# A minibinder against the exposed strand of archaeal V-type ATPase subunit E

The binder covers a patch of archaeal V-type proton ATPase subunit E built around an exposed β-strand, with loops and charged helical surfaces on its flanks. The binder has 75 residues and meets this patch with its own strands and loops. All structures here are models, and the effects on binding are estimates that no experiment has tested.

Target sequence: MIEDYREKARREAQDMRDKAIIQIEMEASEILDRGIRRAREIRHNKIKKITEEIFERAWKEILEEYESRSREILLDLLEVGVEYVSEEPLIIEARDEIFEKVGKNNIIQLCERKGKKVVLRNGEVSTGFRVLSNDEKIWIESTLEGRFEECKRRLIPVIVKRLTGRRGETRV

Starting binder: MYERLYFKNKPYLEIPIANRPIKASVSPSGDRVILYFEDGTVAIYDLSSEEAELIEKSKATKEEFEKKLEEFLKE

Backbone model:
Amino acid sequence: MIEDYREKARREAQDMRDKAIIQIEMEASEILDRGIRRAREIRHNKIKKITEEIFERAWKEILEEYESRSREILLDLLEVGVEYVSEEPLIIEARDEIFEKVGKNNIIQLCERKGKKVVLRNGEVSTGFRVLSNDEKIWIESTLEGRFEECKRRLIPVIVKRLTGRRGETRV
Amino acid sequence: MYERLYFKNKPYLEIPIANRPIKASVSPSGDRVILYFEDGTVAIYDLSSEEAELIEKSKATKEEFEKKLEEFLKE
Repeated sequence: MIEDYREKARREAQDMRDKAIIQIEMEASEILDRGIRRAREIRHNKIKKITEEIFERAWKEILEEYESRSREILLDLLEVGVEYVSEEPLIIEARDEIFEKVGKNNIIQLCERKGKKVVLRNGEVSTGFRVLSNDEKIWIESTLEGRFEECKRRLIPVIVKRLTGRRGETRV
Repeated sequence: MYERLYFKNKPYLEIPIANRPIKASVSPSGDRVILYFEDGTVAIYDLSSEEAELIEKSKATKEEFEKKLEEFLKE
């Protein structure tokens, strides 16, 4: 009879210890999980900032090159643009200052060398050209900004991999 | 690298720069586009949803494509 009370008290004490151990393990796991998530957030934010700075510098360098070679770069953009659209005469849209930098005669001569009949039109376009089919149902935008954004979109994963990857395994 | 081919009031297509179409035409309804490539590939995309969706891809000679284009434009 006294032994029955002692045995019951022992079970209750063991059950309390088992529950306490489980609770401590759960709390430790939660602390670890929060720490891992916080570390990932810090790393992510740092990579994002570095990546943004890389592209900001790249864009400034692109603009500097554009300022020194604007006519050549604009003609290259046009040459690519006119290859995607086939219903002639093509409509070449650009801002007036773009037409002034390149010269309308140079645009017409380039398009004639490509075998394309064109009509020139003022429009709100970035640094470059919009090239439309004659019925205006199909077009492309060949612009400095558009090219940079496409390059950026493609290079972000590469830059992230270089900032986070195993450098020794990517050599040779 | 990709270029974007735009369509009036429709989703755009991304096309690899290395494989540019030599011909692109929109159906009369504006709901589909047919593309022809230098390697003889013919592709038809549905533009009626929020994203362009490939619905047919085949190979054709230039002559076969022109016939297919005529049928496509009747739609």

Each variant is made from the best design so far, called the parent, and is compared with it. Substitutions are always in the binder.

## The target strand and its polar borders

Lys23→Arg changes a residue in the binder's third strand that only grazes target Ser86. As far as binding the target goes, the substitution is predicted to be detrimental. The binder adopts a different pose, with Arg23 lying against target Arg153. Repulsion between the positive charges may contribute, though the shifted pose makes a single cause hard to assign. Lys23 stays.

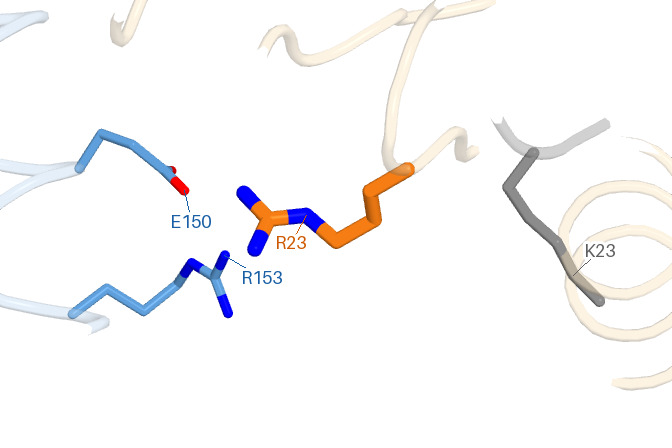
Lys23→Arg with the old binder laid onto the new pose, showing the old side chain in gray, the new one in orange, and target Glu150 and Arg153 in blue. Here and below, any dashes link polar atoms that lie close in one sampled model; a bond that most other predictions lack is treated as absent in the text.

Phe7→Leu replaces a first-strand ring that rests on target Ile138. Next to the parent, this variant is predicted to bind far worse, and it is dropped. The model finds no reliable placement for the binder, so there are no new contacts to read. Leucine is also hydrophobic, which suggests that the size and shape of the phenyl ring matter.

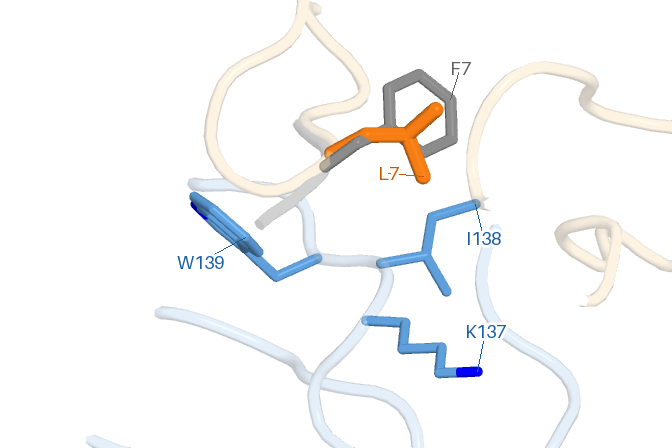
Phe7→Leu, with target Lys137, Ile138 and Trp139.

Glu14→Asp/Lys57→Glu alters the second and sixth strands. Binder Glu14 forms a salt bridge with target Arg153 but also sits near the negative charge of target Glu150, while binder Lys57 has no lasting contact. Note: the pair is expected to strengthen the complex with the target. Neither new residue touches the target consistently. The shorter aspartate may relieve enough repulsion to offset the lost salt bridge, or the more negative overall charge may help; the contacts do not settle it. This variant becomes the parent.

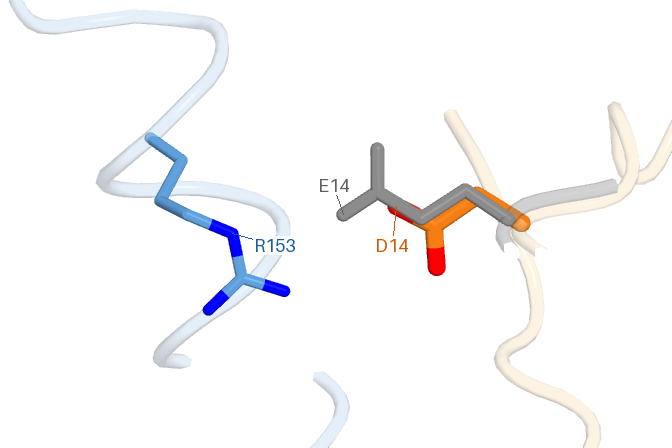
Glu14→Asp, with target Arg153.

## Around target Tyr84 and Ser86

Leu5→Tyr changes a first-strand residue in light contact with target Tyr84, Ile138, Trp139 and Ile140. Relative to the parent, it seems to favor complex formation in the model. Tyr5 packs against target Tyr84, Ile138 and Ile140 and makes a hydrogen bond to the backbone of Tyr84. The ring plausibly fills space that leucine leaves open, with the hydroxyl anchoring its tip.

Elsewhere, binder Val26 and Pro28 pick up contacts with target Lys137, while binder Lys8 loses its backbone hydrogen bond to that residue and binder Glu3 leaves target Ile140. Tyr5 is carried forward.

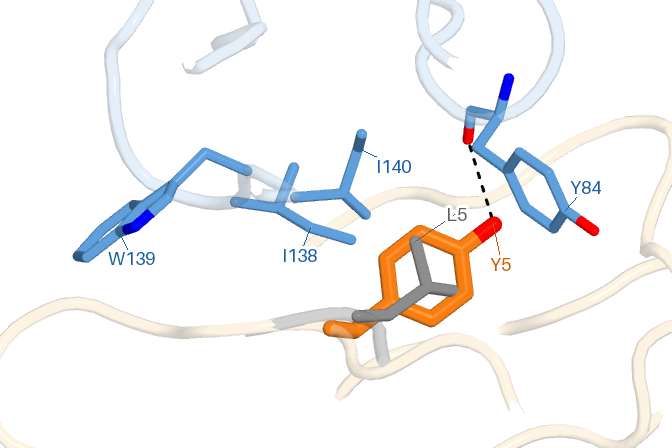
Leu5→Tyr, with target Tyr84, Ile138, Trp139 and Ile140.

Lys23→Arg comes up again, now in a parent whose lysine packs against target Ser86. With that parent as reference, computed affinity decreases. Arg23 only brushes the serine, so the broad guanidinium group may fit beside this loop less well than the slimmer lysine. The parent is kept.

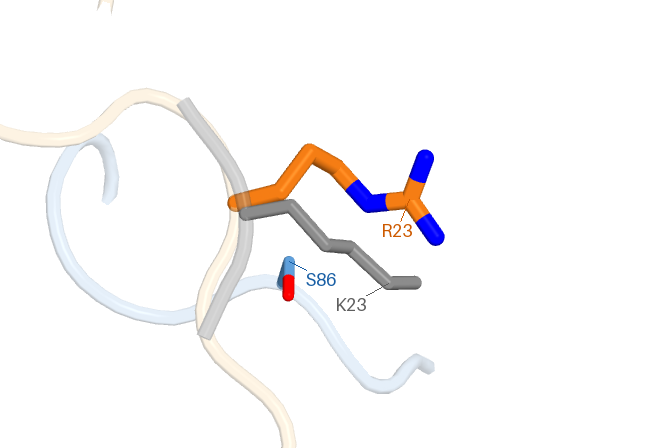
Lys23→Arg, with target Ser86.

Tyr5→Ile exchanges the ring that contacts target Tyr84, Ile138 and Ile140 for a β-branched aliphatic group. By the prediction, it probably impairs binding, and by a large margin. Ile5 still reaches target Tyr84 and Ile140 but loses both Ile138 and the hydrogen bond. Binder Lys8 regains its backbone bond to target Lys137, evidently without compensating. Like leucine, isoleucine appears too short to span the site, and it has no polar tip. Tyr5 stays.

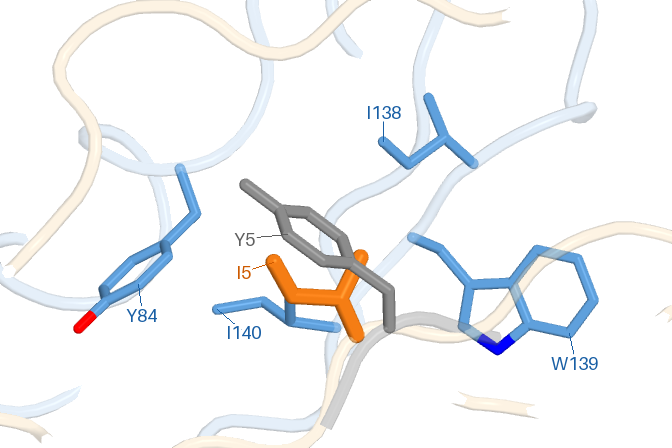
Tyr5→Ile, with target Tyr84, Ile138, Trp139 and Ile140.

## Target Lys137, Ile138 and the flanking helix

Ile17→Leu/Val26→Thr changes a loop residue that skims target Tyr84 and a third-strand residue lying on target Lys137 and Ile138. For binding, the pair is predicted to be strongly detrimental, and it is not kept. Leu17 now packs against target Tyr84, while Thr26 holds Ile138 but loses Lys137. Binder Lys23 also comes off target Ser86, although binder Glu3 regains target Ile140. A hydroxyl in a nonpolar contact is a plausible cost, but the two substitutions cannot be separated.

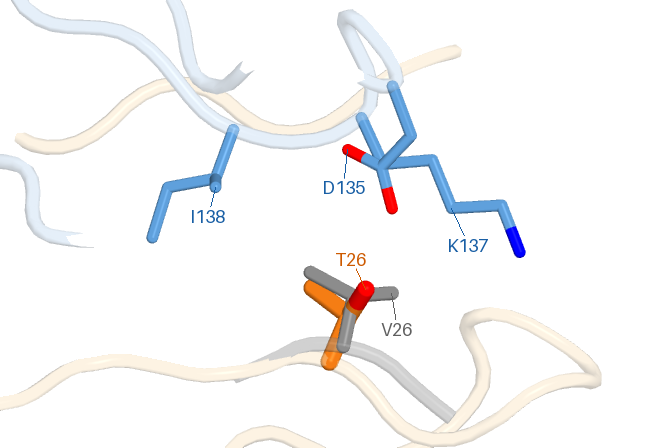
Val26→Thr, with target Asp135, Lys137 and Ile138.

Tyr12→Pro/Val33→Ala involves a loop tyrosine with no persistent target contact and a fourth-strand valine that just reaches target Ile138. Next to the parent, the modeled variant binds worse and is set aside. Neither new residue holds a contact. Binder Lys23 loses target Ser86, and binder Lys8 gains a backbone bond to target Lys137. The direct contacts explain little; a constrained loop or a cavity left by alanine might disturb the binder's own fold.

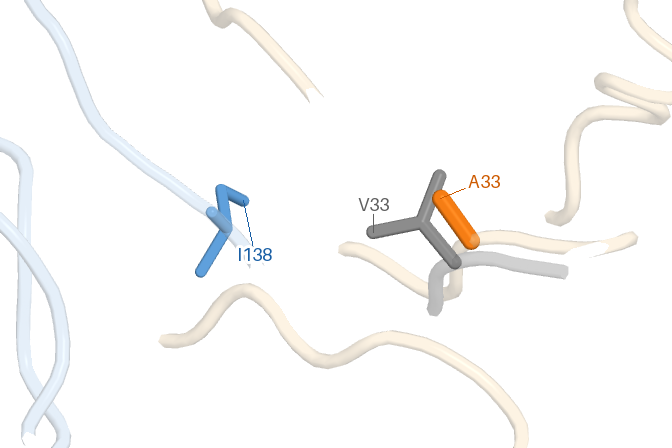
Val33→Ala, with target Ile138.

Met1→Glu/Val26→Ser replaces the terminal methionine, which lies across target Glu150, Cys151 and Arg154, and the valine on target Lys137 and Ile138. Note: the pair is expected to weaken the complex greatly. Glu1 keeps only target Arg154, now with a salt bridge, and Ser26 keeps only target Lys137. Binder Lys23 loses target Ser86, while binder Glu3 and Lys8 gain contacts with target Ile140 and Lys137, respectively. An exposed salt bridge probably cannot repay the lost nonpolar packing, though either substitution could dominate. The parent stands.

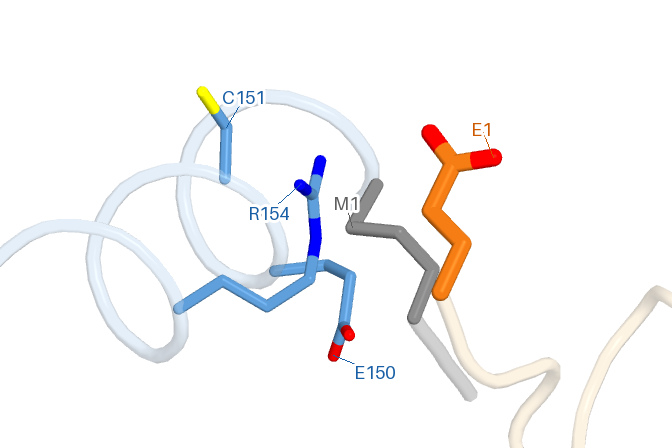
Met1→Glu, with target Glu150, Cys151 and Arg154.

## The target loops facing the binder's sheet

Glu3→Ile/Ile22→Leu/Ser25→Arg spans the first and third strands. Binder Glu3 touches target Tyr84 and forms a salt bridge with target Arg147. Binder Ile22 grazes target Ser86, and binder Ser25 has no stable partner. Relative to the parent, the combination seems to favor complex formation in the model.

Ile3 gives up the salt bridge and packs against target Tyr84 and Ile140. Arg25 lies along target Glu87 and pairs with its charge, while Leu22 remains marginal. Binder Lys8 gains target Glu136 and Trp139, and binder Ile17 gains target Tyr84. Binder Met1 and Arg20 lose target Cys151 and Glu83, respectively. Wider hydrophobic coverage and the new ion pair are both reasonable explanations, but neither is isolated. All three substitutions pass into the new parent.

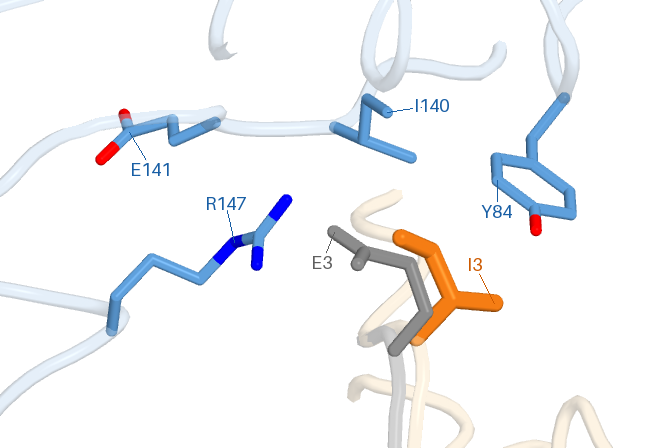
Glu3→Ile, with target Tyr84, Ile140, Glu141 and Arg147.

Lys23→Met/Val26→Glu changes the lysine on target Ser86 and the valine on target Lys137 and Ile138. Predicted affinity falls sharply from that of the parent, which is retained. Met23 hardly reaches the serine. Glu26 touches both of the valine's partners but forms no salt bridge with the lysine. Backbone hydrogen bonds from binder Ala24 to target Ser86 and from binder Pro28 to target Lys137 disappear, as does the contact of binder Lys8 with target Glu136. Placing a carboxylate against target Ile138 is probably costly, and the methionine may add to the loss.

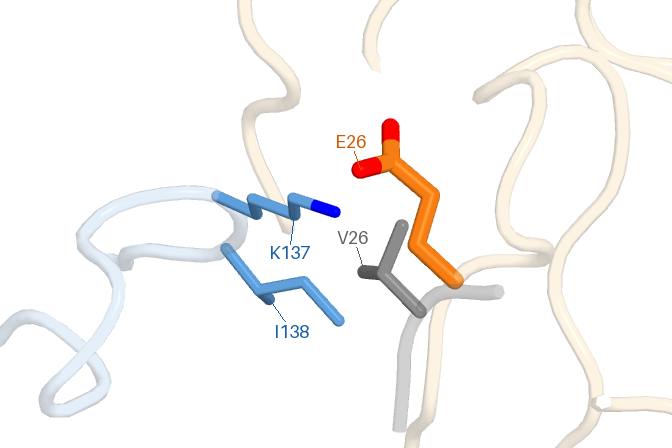
Val26→Glu, with target Lys137 and Ile138.

Lys23→Val/Ala24→Arg alters neighbors that both engage target Ser86, the lysine by packing and the alanine through its backbone. According to the model, the pair probably impairs binding severely, and it is discarded. No dependable pose emerges, so any explanation is tentative. Arginine may be too bulky where the chains approach closely, and valine may be too short to replace the lysine's contact.

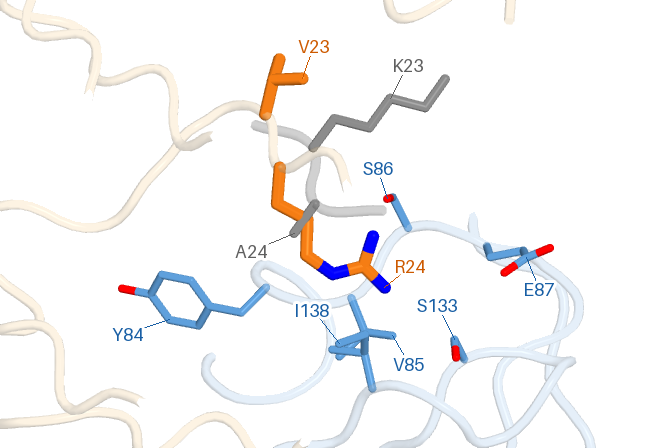
Lys23→Val/Ala24→Arg, with target Tyr84, Val85, Ser86, Glu87, Ser133 and Ile138.

## Along target Lys137 to Glu141

Tyr5→Trp enlarges the ring that sits among target Tyr84, Ile138 and Ile140 and bonds to the Tyr84 backbone. As far as binding goes, the substitution is predicted to be detrimental. Trp5 keeps the packing partners but not the hydrogen bond. Binder Lys8 trades its packing on target Glu136 and Trp139 for a backbone bond to target Lys137. Binder Ile17 similarly trades packing for a backbone bond at target Tyr84, and binder Arg20 returns to target Glu83. The penalty is milder than with isoleucine in the earlier parent, consistent with both aromatic packing and the hydroxyl contributing. Tyr5 stays.

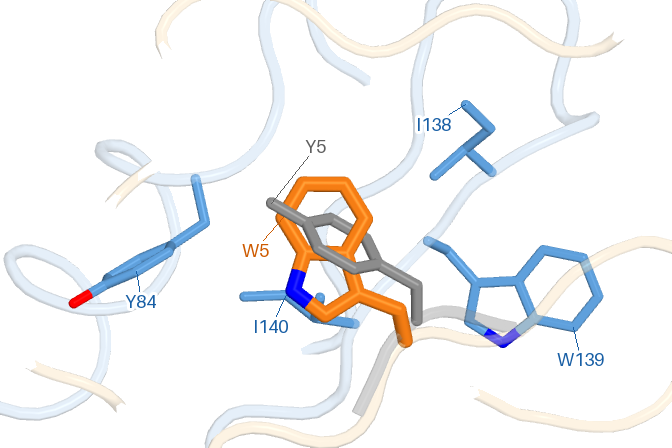
Tyr5→Trp, with target Tyr84, Ile138, Trp139 and Ile140.

Arg4→Asn removes a first-strand positive charge that lies close to target Arg153. Next to the parent, this variant is predicted to bind far worse, so Arg4 is kept. Asn4 makes only glancing contact with target Trp139, Ile140, Glu141 and Arg153. Binder Tyr2 gains target Arg154 but loses its backbone bond to target Glu150. Binder Pro28 loses its bond to target Lys137, and binder Lys8 leaves target Glu136. The arginine's own contacts do not explain the result. Asparagine is a poor strand former and may loosen this segment, outweighing any relief from repulsion.

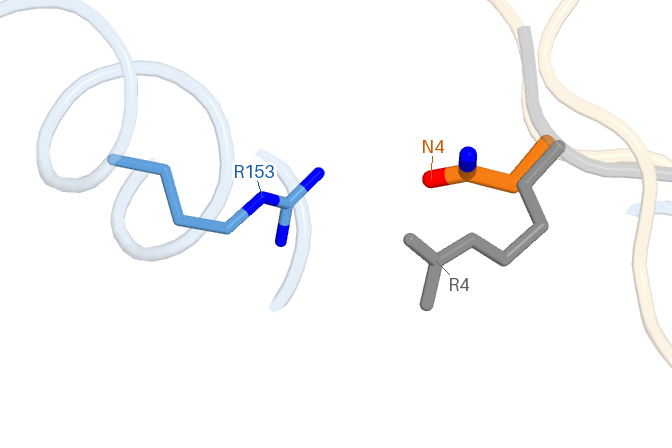
Arg4→Asn, with target Arg153.

Pro28→Lys changes a loop residue whose backbone makes a hydrogen bond to target Lys137. Note: it is expected to leave the strength of the complex about unchanged. Lys28 keeps the bond, binder Ser27 adds another to the same residue, and binder Ile17 loses its packing on target Tyr84. A contact made by the backbone plausibly depends little on the side chain. With no clear gain, the parent keeps Pro28.

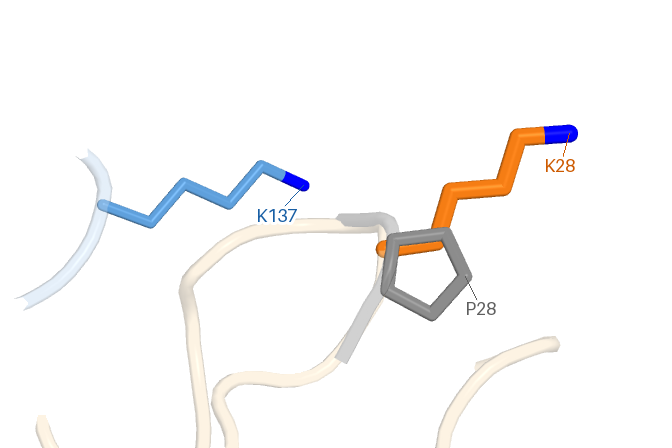
Pro28→Lys, with target Lys137.

Phe7→Tyr adds a hydroxyl to the ring resting on target Ile138. Relative to the parent, it seems to strongly disfavor complex formation in the model. Tyr7 still touches that isoleucine, but binder Lys8 loses target Glu136 and Trp139, and binder Pro28 loses its bond to target Lys137. The hydroxyl may lack room or a polar partner. Together with the leucine variant, this suggests a site closely matched to phenylalanine, which stays.

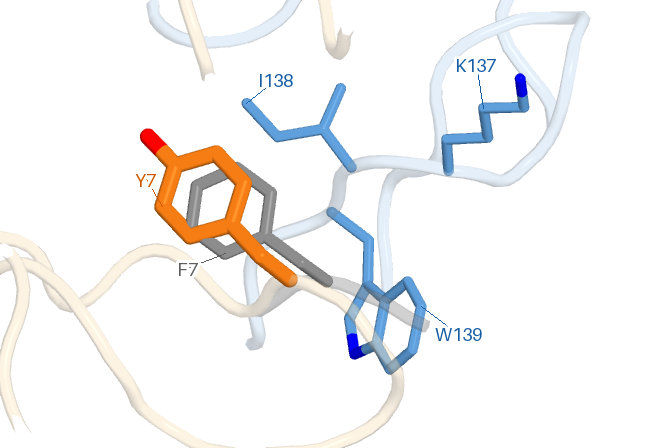
Phe7→Tyr, with target Lys137, Ile138 and Trp139.

## The whole interface

The best design carries Glu3→Ile/Leu5→Tyr/Glu14→Asp/Ile22→Leu/Ser25→Arg/Lys57→Glu. It is predicted to bind far better than the starting binder, and its interface is modeled with confidence.

Final binder: MYIRYYFKNKPYLDIPIANRPLKARVSPSGDRVILYFEDGTVAIYDLSSEEAELIEESKATKEEFEKKLEEFLKE

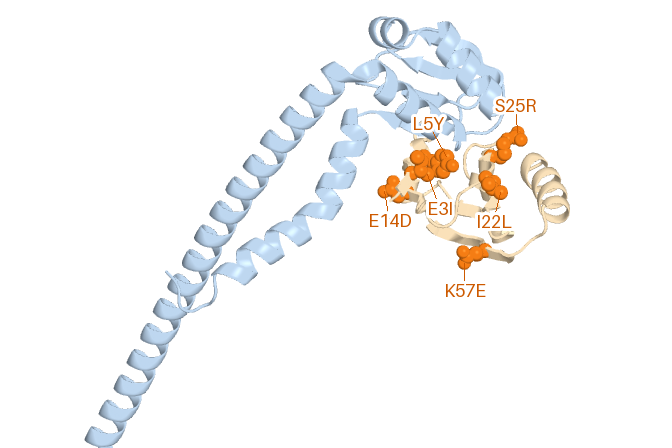
The final complex, with the target in pale blue, the binder in pale orange, and side chains that differ from the start as orange spheres.

The predictions favor a binder whose first strand pairs with the target strand, through the backbones of binder Tyr6 and target Trp139, while covering target Tyr84, Ile138 and Ile140. Single substitutions give the clearest preferences. Binder position 5 favors tyrosine, which combines packing with a hydrogen bond, over leucine, isoleucine or tryptophan. Position 7 favors phenylalanine over leucine or tyrosine, and position 23 favors lysine over arginine beside target Ser86. Position 4 favors arginine over asparagine despite the nearby like charge.

Less certainly, because the substitutions come in groups, the predictions favor nonpolar residues at binder positions 3 and 26, a small residue at 24, and arginine at 25 opposite target Glu87. They also favor the binder's Asp14 and Glu57 taken together. They argue against polar or charged replacements for binder Val26, bulk at position 24, and giving up hydrophobic packing for an exposed salt bridge.